# Shaping a minibinder against a DUF5655 domain-containing protein

The target is a DUF5655 domain-containing protein from Eubacteriales.

Target sequence: MSIEELMFFQGMPQMLPIYTTLLEQLTRRHPDITVKVSKTQISLRNRYVFAAVSLPWRKVKGWPTEYLLLTFGLSHHREHPRIVQAVEPYPNRWTHHVLLTHPNQVDQTILDWVEEAYQFALVK

Starting binder: EDFRDKLVRFLEKNLSKLAKETGKSEKEIEDLIDEVVIWIALNNFDLELEFEDEDDISDEEIDKFIRKKYYKRIKKIIGIDLKDFDIDNN

The predicted pose of the binder on its target:
């Protein structure tokens, strides 16, 4: 855990356990994962960006006030109640968003989706 | 100050002017600003992908690109061209 990652959660430290749970599970499976901390997100990379997390910036009607936003890219549109939005910025490339509010929501469903995103980024 | 906050503050501060220039009601503009906020909140991942292969791009070049994308999207959502306004000095 870098100082930059810790500082990213300074304004909402209660979301840090969700991120650390996610990152620990992913890096155990894929030690090659690197992170890049920007002002707006922490991106997860193999060679390419396959997922990212971000914190609430402004209130959004219908969303919780506290969450970790998980974003990941797939080659197809996945429909699921936990996916709050999915968009296709380029043909056959779908960006999916999930709101996580507790570390126990980093379950096998989430890990499988992020694994798919990891594999998709490798073969792009 | 974060450019995203400057941008939204500009839009909120100029609600009546935006309504007049677009021919929309102030409530319609408020709803469209909400749509802009959601787009900005969700779009950082896709914007980063534009630079994932670029080793030599500076932070300044990235910022300029991101601002251009925000202006383009706001024009699509609200119907105004922010190039006609001074966001950084309002």
């Amino acid at each position: 855990m870098s100082i930059e990652e810790l500082m990213f959660f300074q304004g909402m430290p209660q979301m840090l356990p969700i991120y650390t749970t996610l990152l620990e599970q992913l890096t155990r499976r894929h030690p090659d994962i690197t992170v890049k901390v920007s002002k707006t997100q922490i991106s997860l990379r193999n060679r390419y960006v396959f997922a990212a997390v971000s914190l609430p910036w402004r209130k959004v009607k219908g969303w919780p006030t506290e969450y970790l936003l998980l974003t990941f890219g797939l080659s197809h549109h996945r429909e699921h109640p936990r996916i709050v939005q999915a968009v296709e910025p380029y043909p056959n490339r779908w960006t999916h968003h999930v709101l996580l509010t507790h570390p126990n929501q980093v379950d096998q469903t989430i890990l499988d989706w992020v694994e798919e995103a990891y594999q998709f980024a490798l073969v792009k | 100050e974060d450019f995203r906050d400057k941008l939204v503050r500009f839009l909120e501060k100029n609600l009546s002017k935006l309504a007049k220039e677009t021919g929309k009601s102030e409530k319609e503009i408020e709803d469209l600003i909400d749509e802009v906020v959601i787009w900005i909140a969700l779009n950082n991942f896709d914007l980063e992908l534009e630079f994932e292969d670029e080793d030599d791009i500076s932070d300044e070049e990235i910022d300029k690109f991101i601002r251009k994308k925000y202006y383009k999207r706001i024009k699509k959502i609200i119907g105004i061209d922010l190039k006609d306004f001074d966001i950084d000095n309002n």

Every structure and binding effect here is predicted by computer rather than measured.

## Along the binder's helices

Is replacing the binder's Val8 with Glu and Glu48 with Met bad news for binding? Val8 rests on the target's Trp57 and Arg58, while Glu48 hydrogen-bonds to its Gln41 and Ser43 and forms a salt bridge with its Arg45.

Yes, predicted binding suffers badly compared with the start, and the binder shifts. Glu8 pairs with target Arg58 but leaves Trp57, and Met48 finds no lasting partner. Either loss could be responsible.

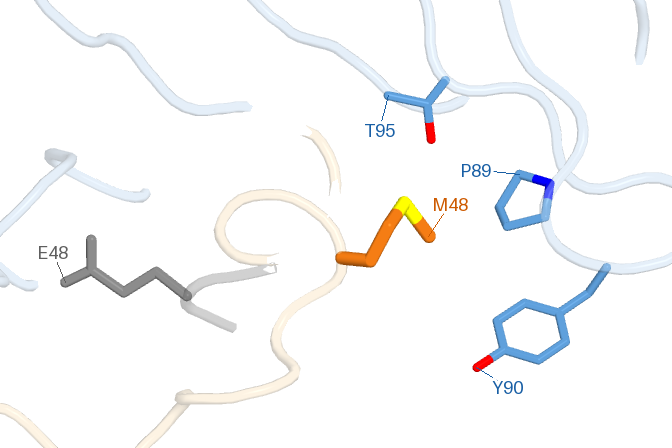
Glu48 to Met, with the old binder overlaid on the new pose, the old side chain gray, the new one orange, and target Pro89, Tyr90 and Thr95 blue. Throughout, dashed lines are the polar contacts of just the one model drawn; some don't hold up in repeat predictions, and the text doesn't count them.

Does a variant with Leu42 to Gln and Glu48 to Ser bind more tightly than the starting design? Leu42 nestles among target Trp63, Leu69, Gln85 and His97, and Glu48 makes the polar links just described.

No, it is predicted to bind far less tightly. The binder moves, Gln42 keeps only target Trp63, and Ser48 holds nothing steadily. Both a hydrophobic anchor and a polar one appear to be weakened.

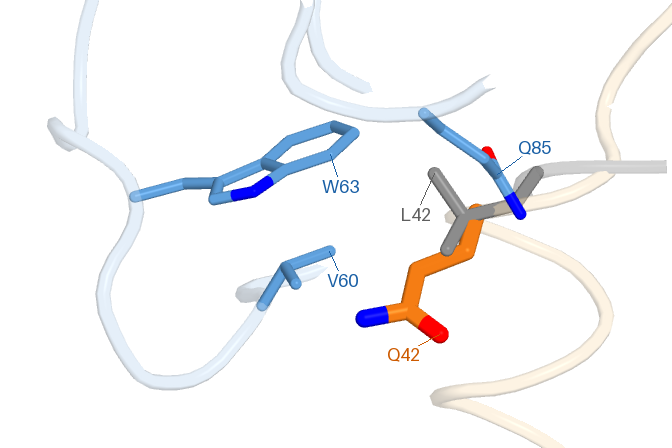
Leu42 to Gln near target Val60, Trp63 and Gln85, with the old binder overlaid on the new pose.

Does Leu49 to Glu compromise binding? This binder leucine lies against target Val49 and Arg93.

Yes, severely, according to the prediction. The variant cannot be placed reliably, so its contacts are unknown. A charge may be unwelcome beside the target's nonpolar Val49, even with an arginine nearby.

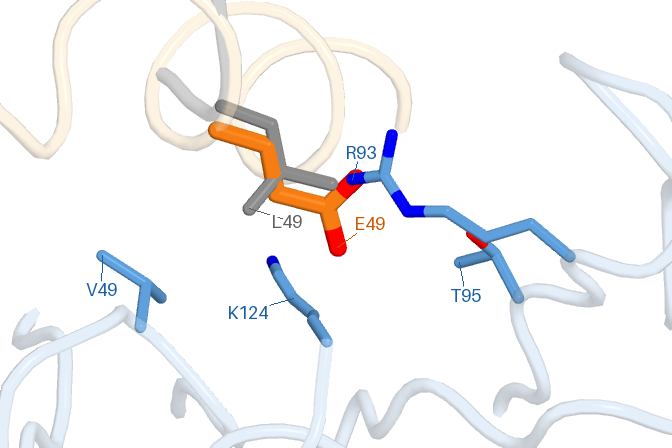
Leu49 to Glu, overlaid on the earlier pose, with target Val49, Arg93, Thr95 and Lys124.

With Glu1 to Arg and Phe45 to Asp, is binding tightened or loosened? Glu1 has no regular partner, while Phe45 covers a patch including target Val49, Ala51, Ala52, Thr71 and Thr95.

Greatly loosened, by the look of the model, which finds no dependable arrangement. Swapping a broad aromatic ring for a small charged group is the likelier cause, though neither replacement is tested alone.

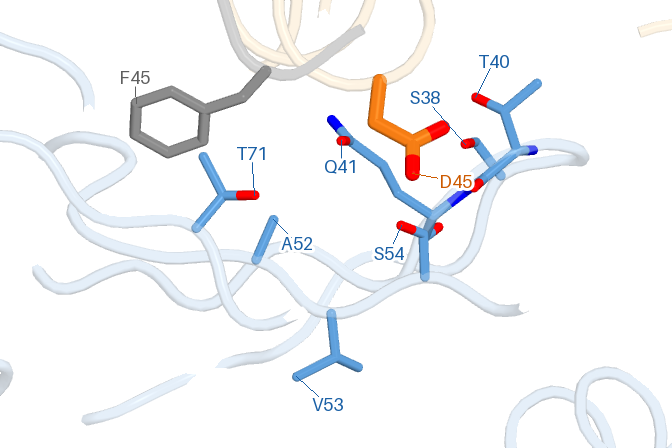
Phe45 to Asp, overlaid on the earlier pose, with target residues including Gln41, Ala52 and Thr71.

Do Ile38 to Asn and Glu50 to Met spell trouble? Ile38 touches target Val60, and Glu50 hydrogen-bonds to target Tyr90.

Yes, modelled binding suffers heavily. The binder shifts, with Asn38 only grazing target Lys59, Val60 and Lys61. Met50 settles against target Pro89 and Tyr90, apparently too little to offset the lost packing and hydrogen bond.

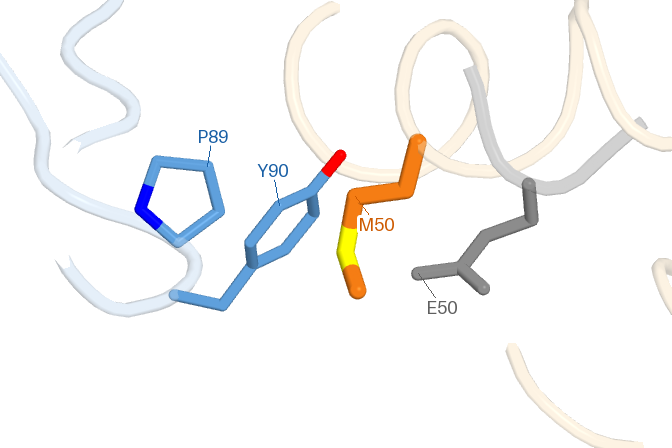
Glu50 to Met beside target Pro89 and Tyr90.

Does Leu42 to Met give a tighter hold? This is the leucine surrounded by target Trp63, Leu69, Gln85 and His97.

No, the computed hold is much weaker, so the start remains the best design so far. Met42 adds a backbone hydrogen bond to target His97 but loses Leu69. Since methionine is also hydrophobic, shape probably matters here.

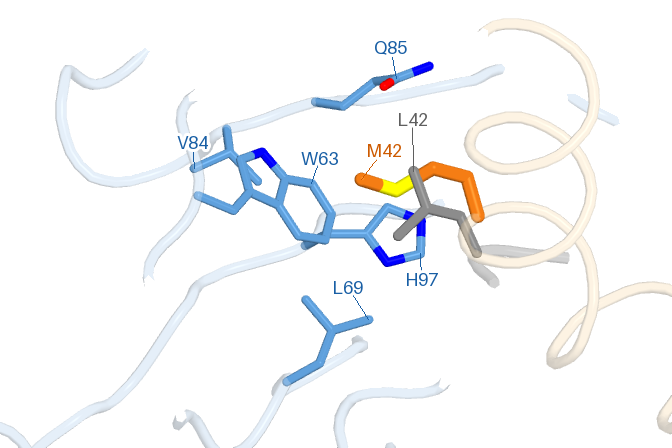
Leu42 to Met among target Trp63, Leu69, Val84, Gln85 and His97.

## Around the target's loops

Do Asp2 to Met and Asp34 to Asn compromise binding? Neither binder aspartate makes lasting contact with the target.

They don't; they strengthen predicted binding, and both carry forward into the best design so far. Met2 lies against target Lys39 and Thr40, while Asn34 brushes target Lys61. The new packing may explain the gain, but the two contributions cannot be separated.

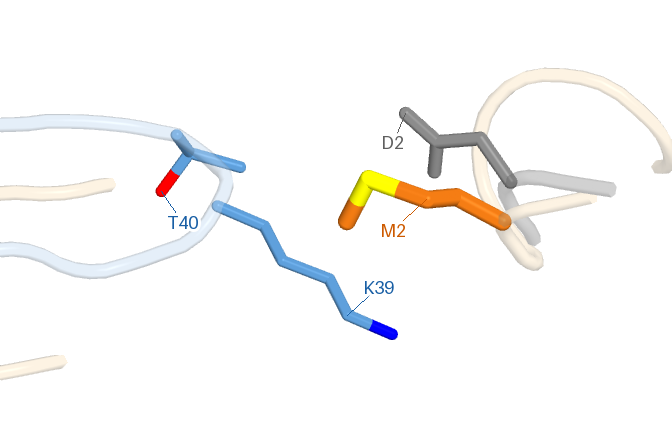
Asp2 to Met beside target Lys39 and Thr40.

Does Glu12 to Asn tighten or loosen binding? Glu12, in the binder's first helix, forms a salt bridge with target Arg58.

It loosens it in the model, relative to the best design so far. Asn12 has no consistent partner, probably because it is both shorter and uncharged.

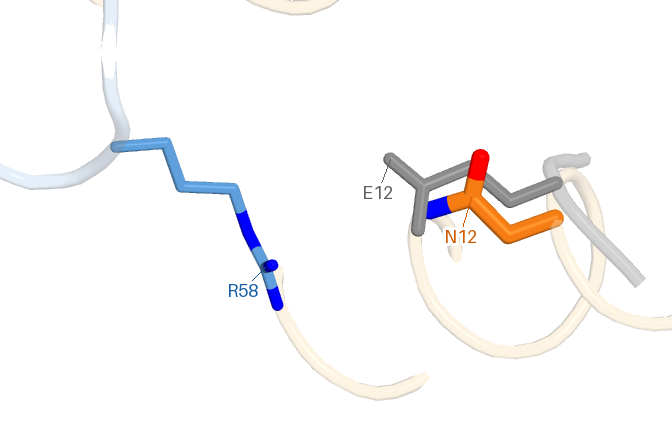
Glu12 to Asn with target Arg58.

Is Ile40 to Ser bad news? Ile40, in the binder's second helix, leans on target Trp57.

No, the news is neutral: predicted binding is about the same, and Ile40 stays. Serine still touches the tryptophan, suggesting that bulk is dispensable here.

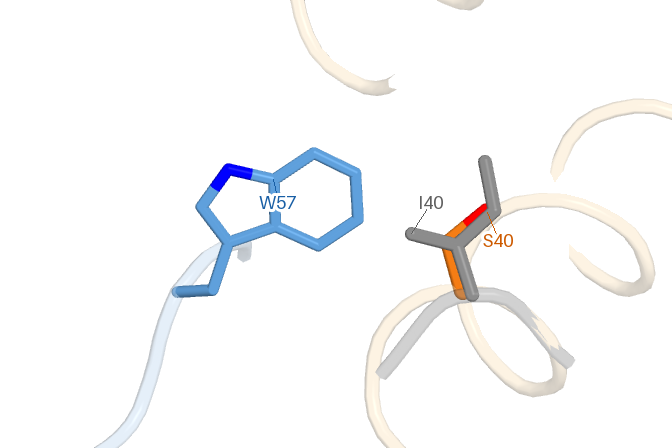
Ile40 to Ser beside target Trp57.

Does the Asn44 to Ser variant bind more tightly? Asn44 sits against target Thr40 and Gln41, making a backbone hydrogen bond with the latter.

No, it is expected to bind less tightly. Ser44 hardly reaches either residue, so it may simply be too short.

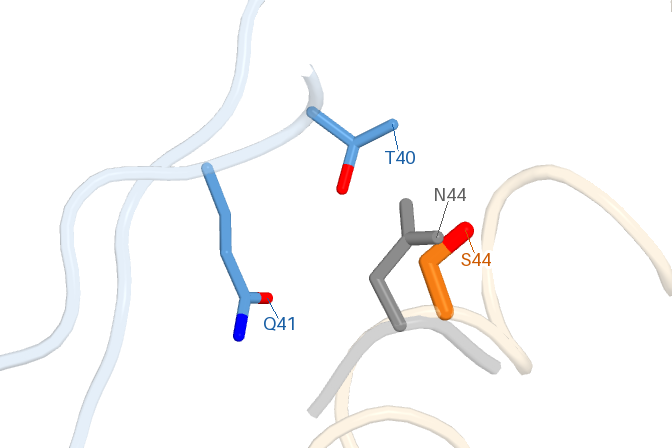
Asn44 to Ser beside target Thr40 and Gln41.

Is binding compromised by Asp5 to Trp and Glu50 to Lys? Asp5 hydrogen-bonds to target Trp57, and Glu50 to target Tyr90.

Yes, computed binding weakens. Trp5 rests on target Arg58, Lys50 finds no stable contact, and both hydrogen bonds disappear. Either loss could contribute.

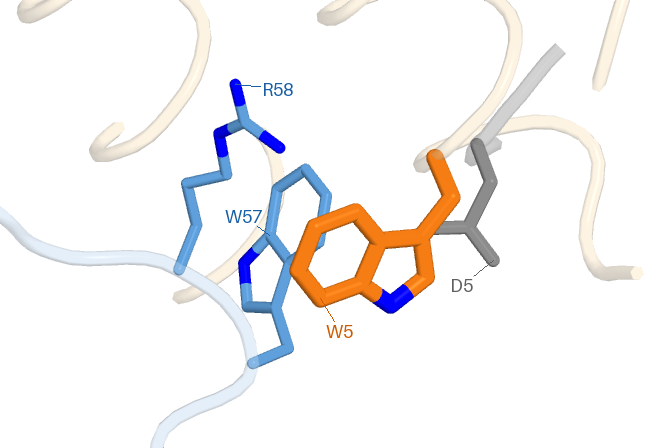
Asp5 to Trp beside target Trp57 and Arg58.

With Leu42 to Val, does the grip tighten or loosen? The leucine still contacts target Trp63, Leu69, Gln85 and His97.

It loosens, going by the prediction. Val42 keeps target Gln85 and His97, with a backbone hydrogen bond to the histidine, but seems too short to reach Trp63 and Leu69.

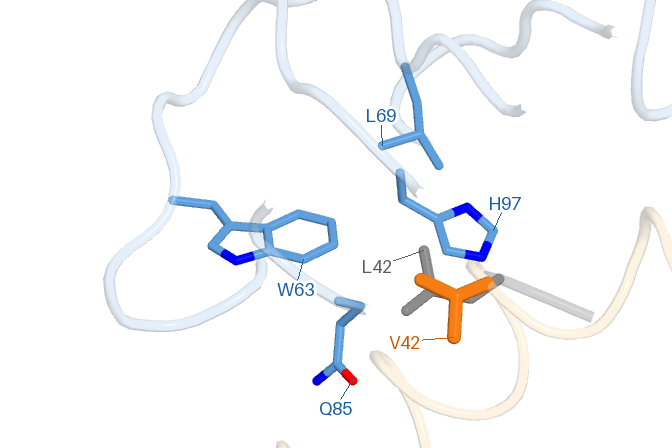
Leu42 to Val among target Trp63, Leu69, Gln85 and His97.

Does Glu12 to Gln hurt binding? This glutamate is the one paired with target Arg58.

Yes, predicted binding suffers. Gln12 only skims the arginine. Because glutamine preserves glutamate's length, this round and the asparagine round together point to the negative charge as the useful feature.

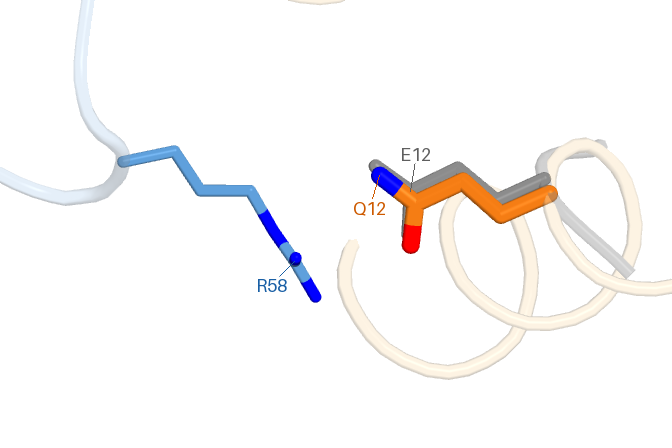
Glu12 to Gln with target Arg58.

Do Ile38 to Gln and Asn44 to Glu make a tighter binder? Ile38 meets target Val60, and Asn44 meets target Thr40 and Gln41.

No, a weaker one is predicted. Gln38 still touches target Val60, while Glu44 hydrogen-bonds to target Thr40 but leaves Gln41. That loss, or added polarity beside the valine, may be the cost.

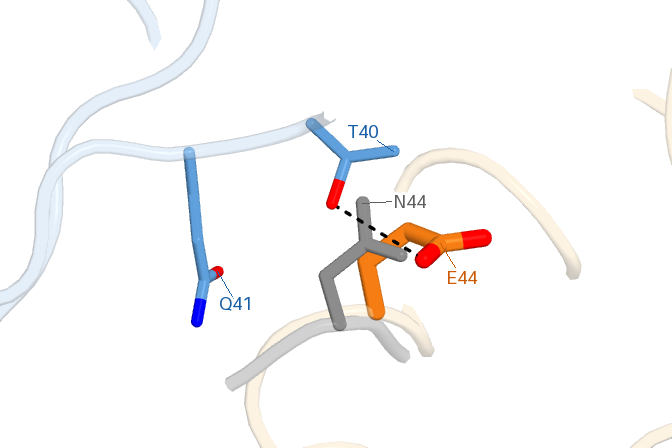
Asn44 to Glu beside target Thr40 and Gln41.

Do Arg4 to Pro and Asn44 to Asp undermine binding? Arg4 touches target Thr40 and Trp57, and Asn44 touches target Thr40 and Gln41.

Yes, modelled binding declines. Pro4 retains only target Trp57, and Asp44 hydrogen-bonds to target Thr40 without reaching Gln41. Proline might also disturb the first helix, so the cause is unresolved.

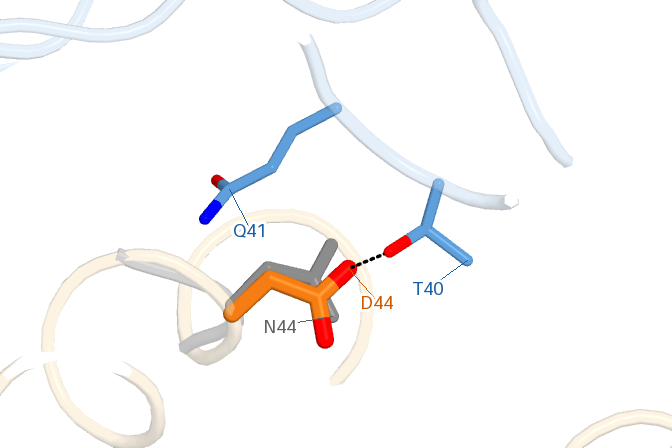
Asn44 to Asp beside target Thr40 and Gln41.

## Facing the target's Trp57 and Pro89

With Ala41 to Val and Asp46 to His, is binding tightened or loosened? Ala41 scarcely reaches target Trp57 and Leu69, while Asp46 touches target Pro89 and hydrogen-bonds to target Thr95.

Seemingly neither, in the prediction, and neither replacement is kept. Val41 reaches target Trp63, while His46 keeps target Pro89 but loses Thr95. A gain and a loss may cancel, or both may matter little.

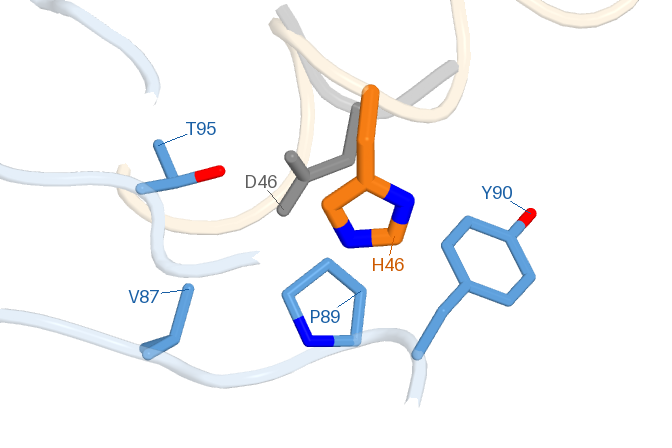
Asp46 to His near target Val87, Pro89, Tyr90 and Thr95.

Is Ala41 to Asp bad for binding? The alanine makes only glancing contact with target Trp57 and Leu69.

Yes, predicted binding falls sharply. Asp41 presses against target Trp57 without gaining a polar partner. Confining an unpaired charge in these hydrophobic surroundings is probably costly.

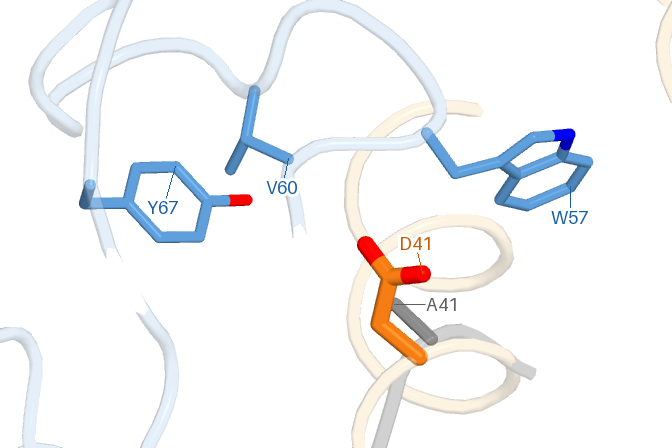
Ala41 to Asp near target Trp57, Val60 and Tyr67.

Does the Ala41 to Thr variant bind more tightly than the best design so far? Again, the alanine only brushes target Trp57 and Leu69.

Yes, it is predicted to bind more tightly, and the replacement is kept. Thr41 hydrogen-bonds to target Trp57 and rests against target Trp63, while binder Asn34 gains a hydrogen bond to the backbone of target Lys61. Threonine's hydroxyl and methyl groups plausibly supply bonding and packing without a charge.

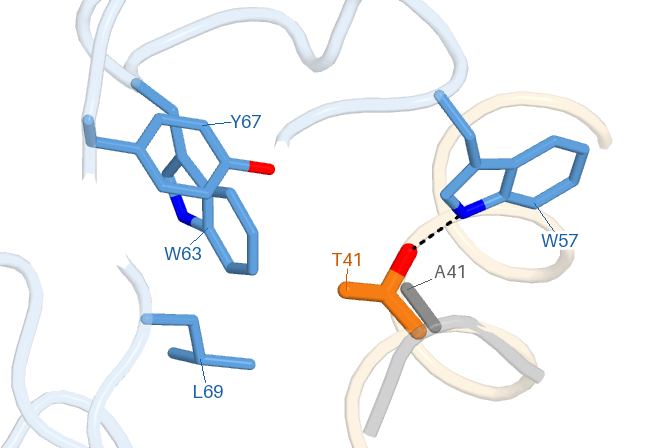
Ala41 to Thr among target Trp57, Trp63, Tyr67 and Leu69.

## The interface as a whole

The best design overall combines Asp2 to Met, Asp34 to Asn and Ala41 to Thr. It is predicted to bind far better than the start, with a confidently modelled interface.

Final binder: EMFRDKLVRFLEKNLSKLAKETGKSEKEIEDLINEVVIWITLNNFDLELEFEDEDDISDEEIDKFIRKKYYKRIKKIIGIDLKDFDIDNN

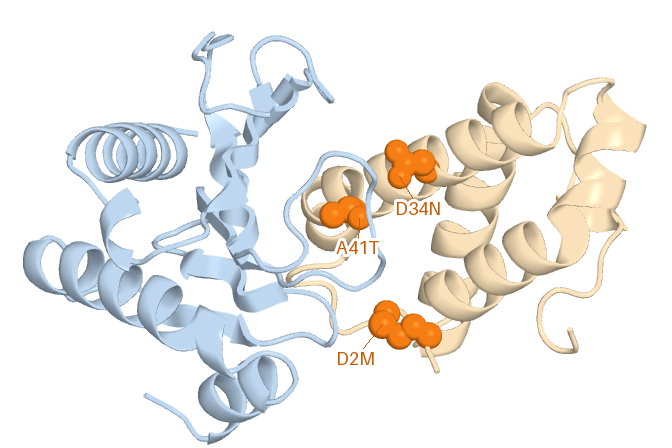
The final complex, with the target pale blue, the binder pale orange, and side chains that differ from the start as orange spheres.

What does this target want from a binder? The predictions favor a helix with well-fitted hydrophobic side chains: Leu42 against target Trp63 and Leu69, Leu49 against target Val49, and probably Phe45 across the target's strands. Beside them, they favor a small, uncharged hydrogen-bonding residue at binder position 41, asparagine at 44, and a negative charge at 12 facing target Arg58. Paired replacements give more tentative support to the binder's hydrophobic Met2 and Ile38, neutral Asn34, and acidic Glu48 and Glu50. Binder position 40 tolerates serine.

The predictions argue against acidic side chains at binder positions 41, 49 and probably 45, against shortening Asn44 or neutralizing Glu12, and against treating methionine or valine as a stand-in for Leu42.